# A minibinder for the DUF192 domain-containing protein of Candidatus Aminicenantes

A loop tryptophan stands out in this site on the DUF192 domain-containing protein from unclassified Candidatus Aminicenantes, offering both a broad ring to pack against and a backbone available for hydrogen bonding. A 77-residue minibinder meets the site with its N-terminal loop and two helices. All structures and binding effects described here are computed predictions, and none is an experimental measurement.

Target sequence: MKKRIVVLLILLTLGCTGQAGKDRFIKVYFPDGFSATAELAVSDEERAQGLMFREEIKEDQAMLFIFEEEDIHSFWMKNMRIAIDILWLDRQRRVVHIENEVPPCAKDPCPSYVPAAAAAFVLELRAGFAKKHGLRPYDRIEFVLPDLNESQNP

Starting binder: QLMTLDQIVDALYGIYKKAMETESEEEAEEYMERFKQESRKYLRRLDADEVFDRFEELHGDDPGAVEEFREVKEEVQ

Folding the sequences together gives this model.
């Protein structure tokens, strides 16, 4: 009797694919003409990390969260060290919800911030930014998104 | 930073647990009211069946919590 012995050793070669948006920055323009440099949060890990543990955010700095789907995106301030403003934007990049001067949270349970409308983008900015720059619901924020996936393998 | 569905559900359950653990009747009622208010926000704004199913999956070993959450879900439908 012949026994079939098939031993296939597959050496796992780890291909790093699809890390886009980490350490990427774009310009974001506000209705009053002010501009900020926004760090992009695109992956699940980047969006969950956010600005955790950051010691400061300058007025001309931001984080832009980019979502594949326009939906209700709830935020919290767990492990934040600084207060911030949070702006939710729809797919047309209009402000649909603002949370001003949101305090950091060091200890559970942390409050959640649930926007009243679906958003495709979220901006995290220095605390007091929205009031200083006169931002209101339905204001349009201007920015050009990079090609996050198609440019990785030209 | 963004909350996942599991983090939302765990945060709701944490509030419920505070209500059950607090010895002050007044504080317990305040936590229970907070649990219901927060639950209504999510159940109205998210897919209520998805949120409830995940709450039951993660905290189904606490039937009192699941029943309270079910009552809020029925209330907002």

Each round mutates the incumbent, the best design so far, and is judged against it.

## The N-terminal loop and the end of helix 2

Round 1 changes binder leucine 2 to tyrosine and comes out level in the prediction. Both residues lie against target Arg47, Phe67, His73 and Phe75 and share a backbone hydrogen bond with Arg47. Binder Lys41 adds a hydrogen bond to the target's Ser112 backbone, with no evident benefit, and leucine stays.

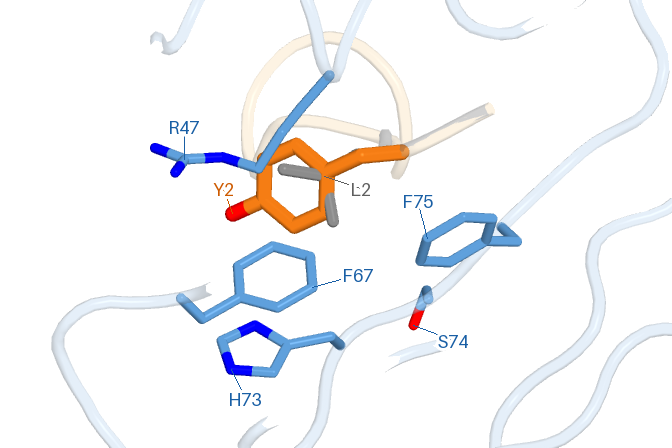
Binder leucine 2 (gray) to tyrosine (orange), with target Arg47, Phe67, His73 and Phe75 in blue. Each close-up shows one of several predicted models, with close polar atoms joined by dashes; the text counts only contacts that most of the models share.

Round 2 combines glutamine 1 to arginine with arginine 45 to tryptophan, and the prediction is essentially unchanged. Binder Arg1 keeps glutamine's contacts around target Trp76, adding a hydrogen bond to the Ala48 backbone and packing against Lys78. In helix 2, binder Trp45 still touches target Ile72 but trades Val114, including a hydrogen bond, for Ala116. The effects could be small or could cancel, and neither mutation is kept.

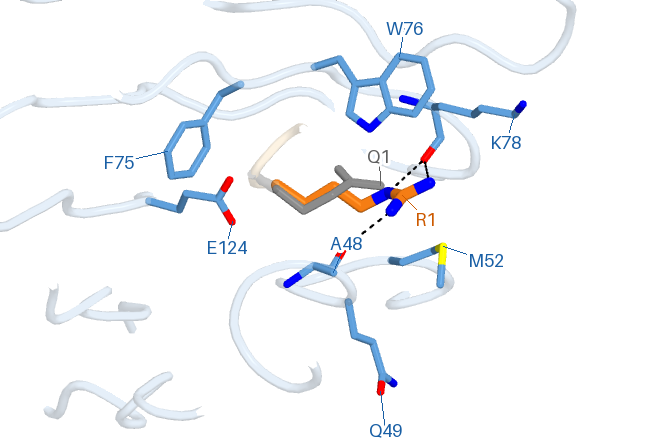
Binder glutamine 1 to arginine, among target Ala48, Gln49, Met52, Trp76, Lys78 and Glu124.

Leucine 46 to methionine, in round 3, ties with the incumbent. Either side chain reaches from this binder loop to target Ile72, so the two appear to supply equivalent nonpolar contact. Leucine remains.

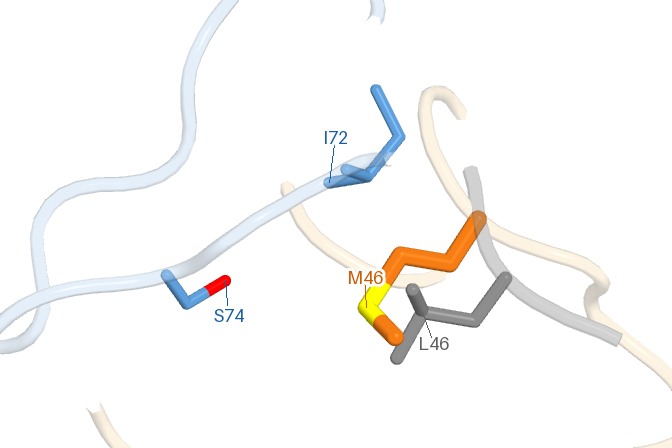
Binder leucine 46 to methionine, beside target Ile72 and Ser74.

Round 4 pairs leucine 2 to arginine with glutamate 38 to arginine and comes out behind in the prediction. In the incumbent, Leu2 rests against the target's aromatic rings and Arg47, while binder Glu38, in helix 2, hydrogen-bonds to target Ser112. The variant cannot be placed reliably. Positive charge near target Arg47 or loss of the carboxylate could each be responsible.

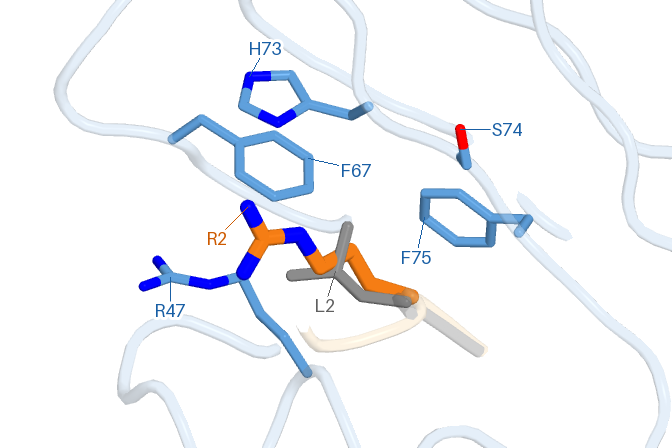
Binder leucine 2 to arginine, near target Arg47, Phe67, His73 and Phe75.

## Around target Trp76, Ser112 and Val114

Round 5 takes glutamine 7 to isoleucine in helix 1, and the result is about even. Both side chains lean on target Trp76, which suggests that this contact does not need an amide. Binder Lys41 gains its bond to the target's Ser112 backbone and binder Arg45 reaches target Pro115, but the incumbent stands.

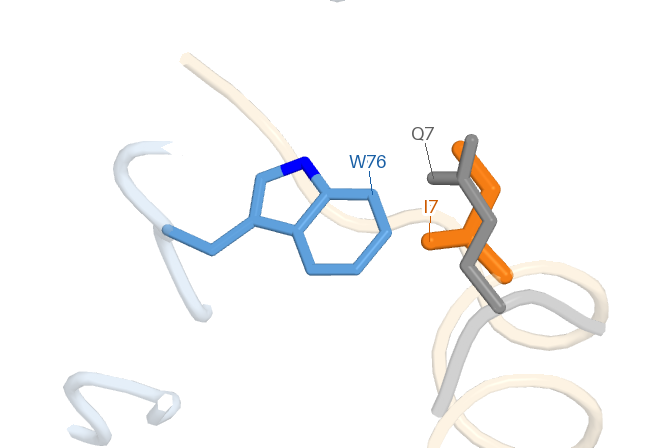
Binder glutamine 7 to isoleucine, next to target Trp76.

With tyrosine 42 to tryptophan, round 6 falls behind in the prediction. From helix 2, binder Tyr42 hydrogen-bonds to target Ser112 and touches Val114. The mutant's modelled position is too uncertain to inspect, though the larger indole may not fit this space.

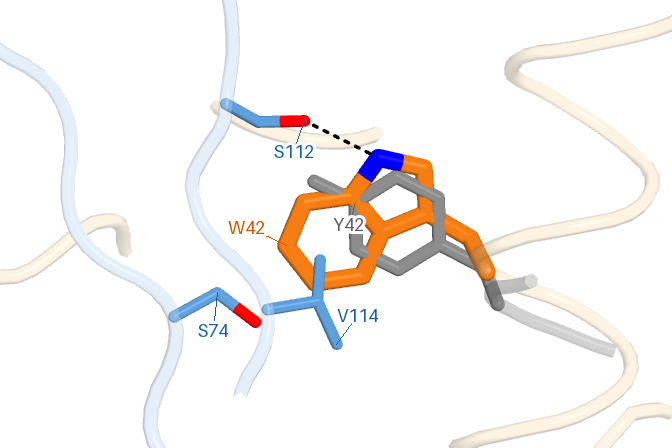
Binder tyrosine 42 to tryptophan, with target Ser74, Ser112 and Val114.

In round 7, methionine 3 to leucine comes out behind. Binder Met3 nestles among target Ser74, Phe75, Trp76 and Ser112, pairing its backbone with that of Ser74. Leucine yields no dependable arrangement of the complex. Since both are hydrophobic, the likely difference is shape: a flexible, unbranched chain may fit where a branched one cannot.

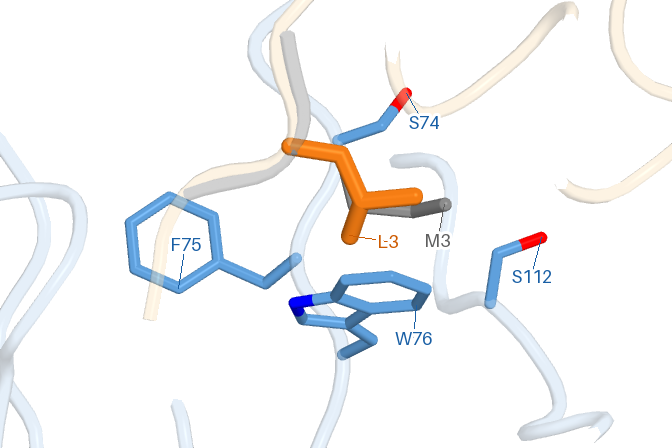
Binder methionine 3 to leucine, among target Ser74, Phe75, Trp76 and Ser112.

Round 8 makes two mutations, leucine 2 to glutamine and methionine 3 to phenylalanine, and trails the incumbent. Placement is again uncertain. A polar amide may suit target Phe67 and Phe75 poorly, and a rigid ring may not follow methionine's path beside target Trp76, but this round cannot separate the two.

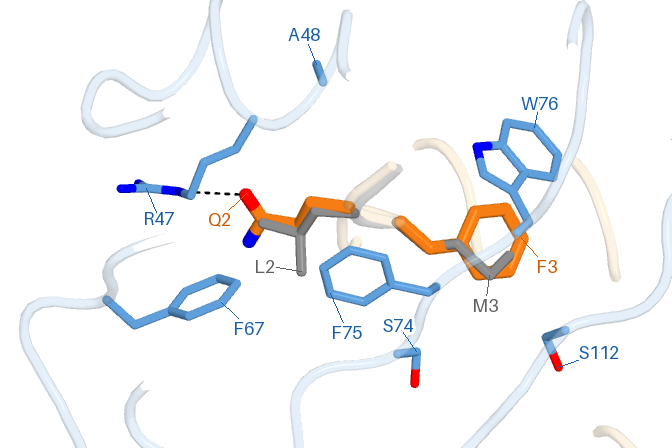
Binder leucine 2 to glutamine and methionine 3 to phenylalanine, with target Arg47, Phe67, Phe75 and Trp76.

Isoleucine 8 to leucine and arginine 45 to phenylalanine leave round 9 neither ahead nor behind. Binder position 8 only grazes target Ser74 in either form. Binder Phe45 gives up target Ile72 and Val114 for Ala116, while binder Lys41 picks up the bond to target Ser112. The starting design is still the incumbent.

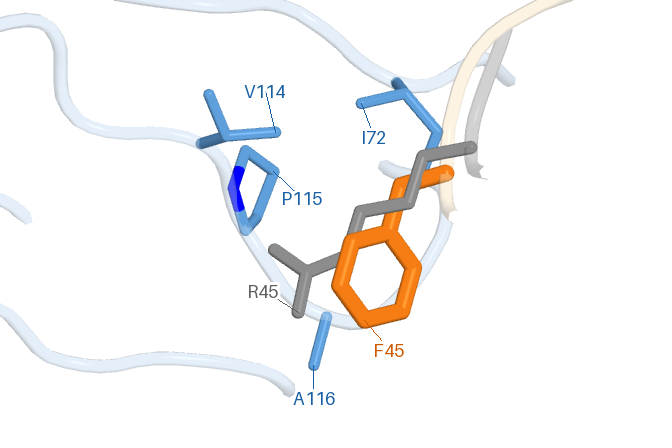
Binder arginine 45 to phenylalanine, near target Ile72, Val114, Pro115 and Ala116.

## Target Pro109 and the aromatic patch

Round 10 changes isoleucine 15 to tyrosine and comes out ahead in the prediction. Binder Ile15, in helix 1, has no consistent partner on the target, whereas tyrosine reaches target Pro109. Aromatic faces pack well against proline rings, which plausibly explains the gain. Tyr15 is carried forward.

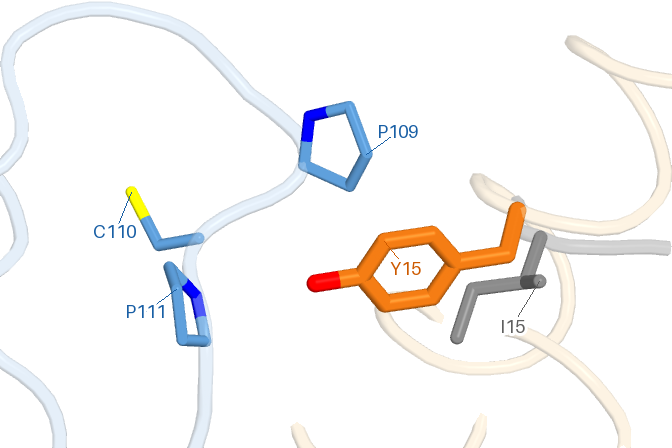
Binder isoleucine 15 to tyrosine, beside target Pro109, Cys110 and Pro111.

Together, leucine 2 to tryptophan and lysine 18 to isoleucine put round 11 ahead. Binder Trp2 retains leucine's partners and extends to target Asp44. In helix 1, Ile18 meets target Pro109 as lysine does, but without a charge, and binder Tyr31 also settles against that proline. Both mutations join the incumbent, with the credit undivided in this round.

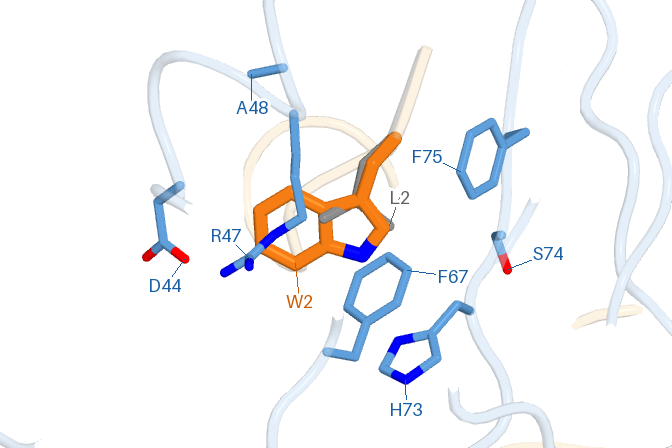
Binder leucine 2 to tryptophan, with target Asp44, Arg47, Phe67, His73 and Phe75.

Round 12, isoleucine 18 to phenylalanine, lands behind in the prediction. The ring fails to hold isoleucine's contact with target Pro109, perhaps because it is too bulky to sit there. Binder Lys41 also loses its bond to target Ser112, although binder Tyr42 gains contact with target Ser74. Isoleucine stays.

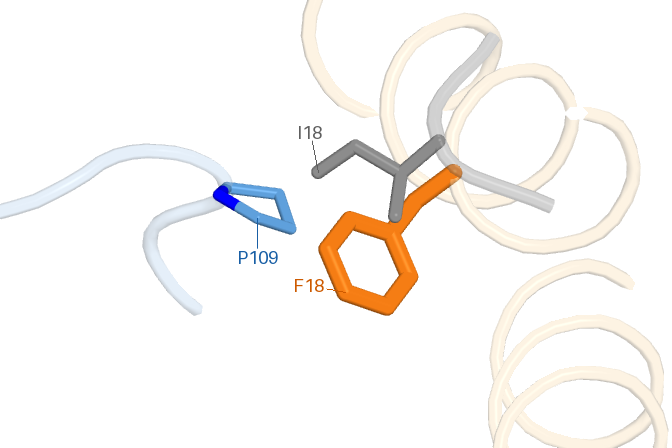
Binder isoleucine 18 to phenylalanine, with target Pro109.

In round 13, tryptophan 2 to tyrosine comes out far behind. Tyrosine keeps the target's aromatic patch and the Arg47 backbone bond but misses Asp44, and binder Tyr31 leaves target Pro109. These modest differences do not readily explain so large a drop. Trp2 is retained.

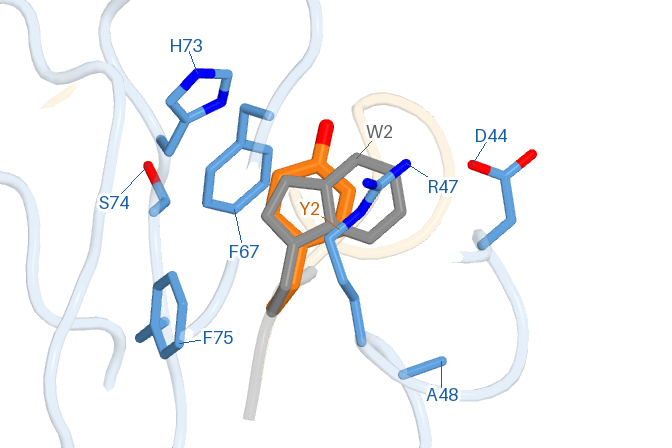
Binder tryptophan 2 to tyrosine, among target Asp44, Arg47, Phe67, His73 and Phe75.

## Helix 2 and the N-terminal loop

Round 14 takes tyrosine 42 to valine and comes out far ahead in the prediction. Valine gives up the hydrogen bond to target Ser112 and only brushes Ser112 and Val114. Meanwhile, binder Ile8 closes on target Ser74 and binder Tyr15 hydrogen-bonds to the backbone of target Pro109, though binder Tyr31 loses that proline. The smaller residue may let helix 1 seat more closely, a reading consistent with the setback for tryptophan at position 42. Val42 enters the incumbent.

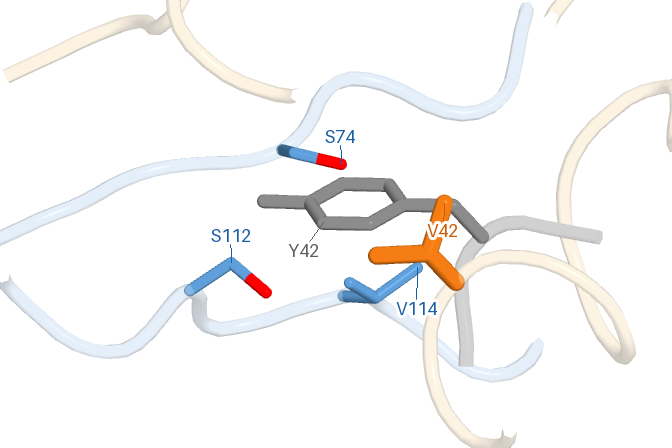
Binder tyrosine 42 to valine, with target Ser74, Ser112 and Val114.

Round 15 repeats tryptophan 2 to tyrosine, now alongside Val42, and finishes level. Tyrosine exchanges target Asp44 for His73, and binder Leu46 gains contact with target Val114. Tryptophan stays, but its predicted advantage seems to depend on the rest of the interface.

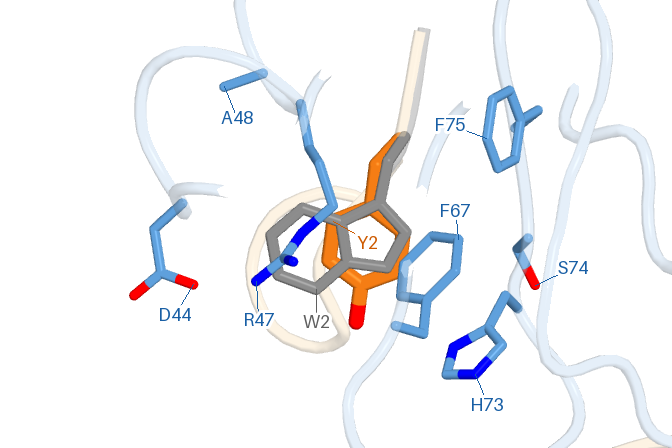
Binder tryptophan 2 to tyrosine, beside target Asp44, Arg47, Phe67, His73 and Phe75.

Glutamate 38 to tryptophan puts round 16 behind in the prediction. Binder Glu38 touches target Pro111 and hydrogen-bonds to both the backbone and side chain of Ser112. Tryptophan keeps target Pro111 and adds Tyr113 but forfeits those bonds. Binder Lys41 also loses target Ser112 and Val114, while binder Leu46 gains Val114. The added packing apparently cannot replace the polar network.

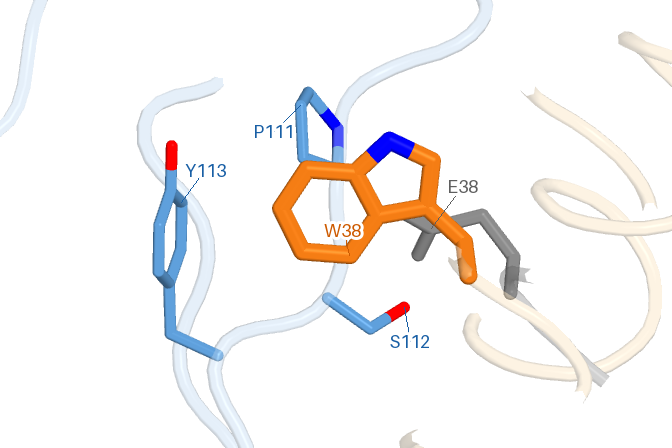
Binder glutamate 38 to tryptophan, near target Pro111, Ser112 and Tyr113.

## The interface as a whole

The best design overall is that of round 14, carrying Trp2, Tyr15, Ile18 and Val42. It comes out far ahead of the start in the prediction, and its interface is modelled with confidence.

Final binder: QWMTLDQIVDALYGYYKIAMETESEEEAEEYMERFKQESRKVLRRLDADEVFDRFEELHGDDPGAVEEFREVKEEVQ

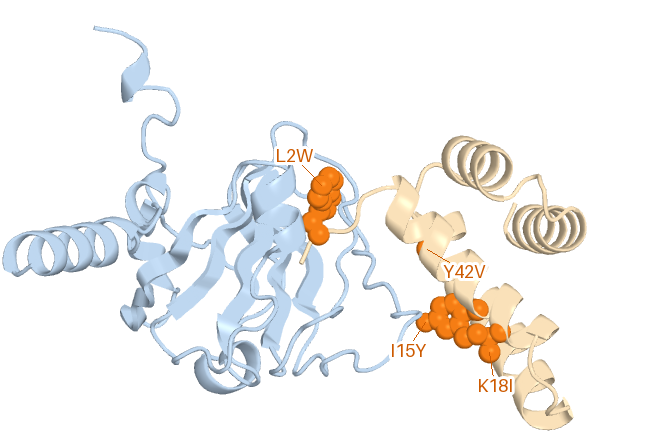
The whole final complex, with the target pale blue, the binder pale orange and side chains that differ from the start as orange spheres.

The predictions favor a binder whose first three residues pair their backbones with target Trp76, Arg47 and Ser74, respectively. Position 2 suits a large aromatic residue, with tryptophan more dependable than tyrosine, and position 3 suits flexible methionine. Helix 1 does best with Tyr15 and a compact, nonpolar Ile18 against target Pro109. Helix 2 does best with a small residue at 42 and with Glu38 hydrogen-bonding to target Ser112, supported by binder Lys41.

Binder positions 1, 7, 8, 45 and 46 tolerate the mutations tried, some only as pairs, without predicted gain. The predictions argue against leucine at 3, phenylalanine at 18, tryptophan at 38 and large rings at 42. Arginine and glutamine at 2 also merit caution, although each falls behind only in a round with a second mutation.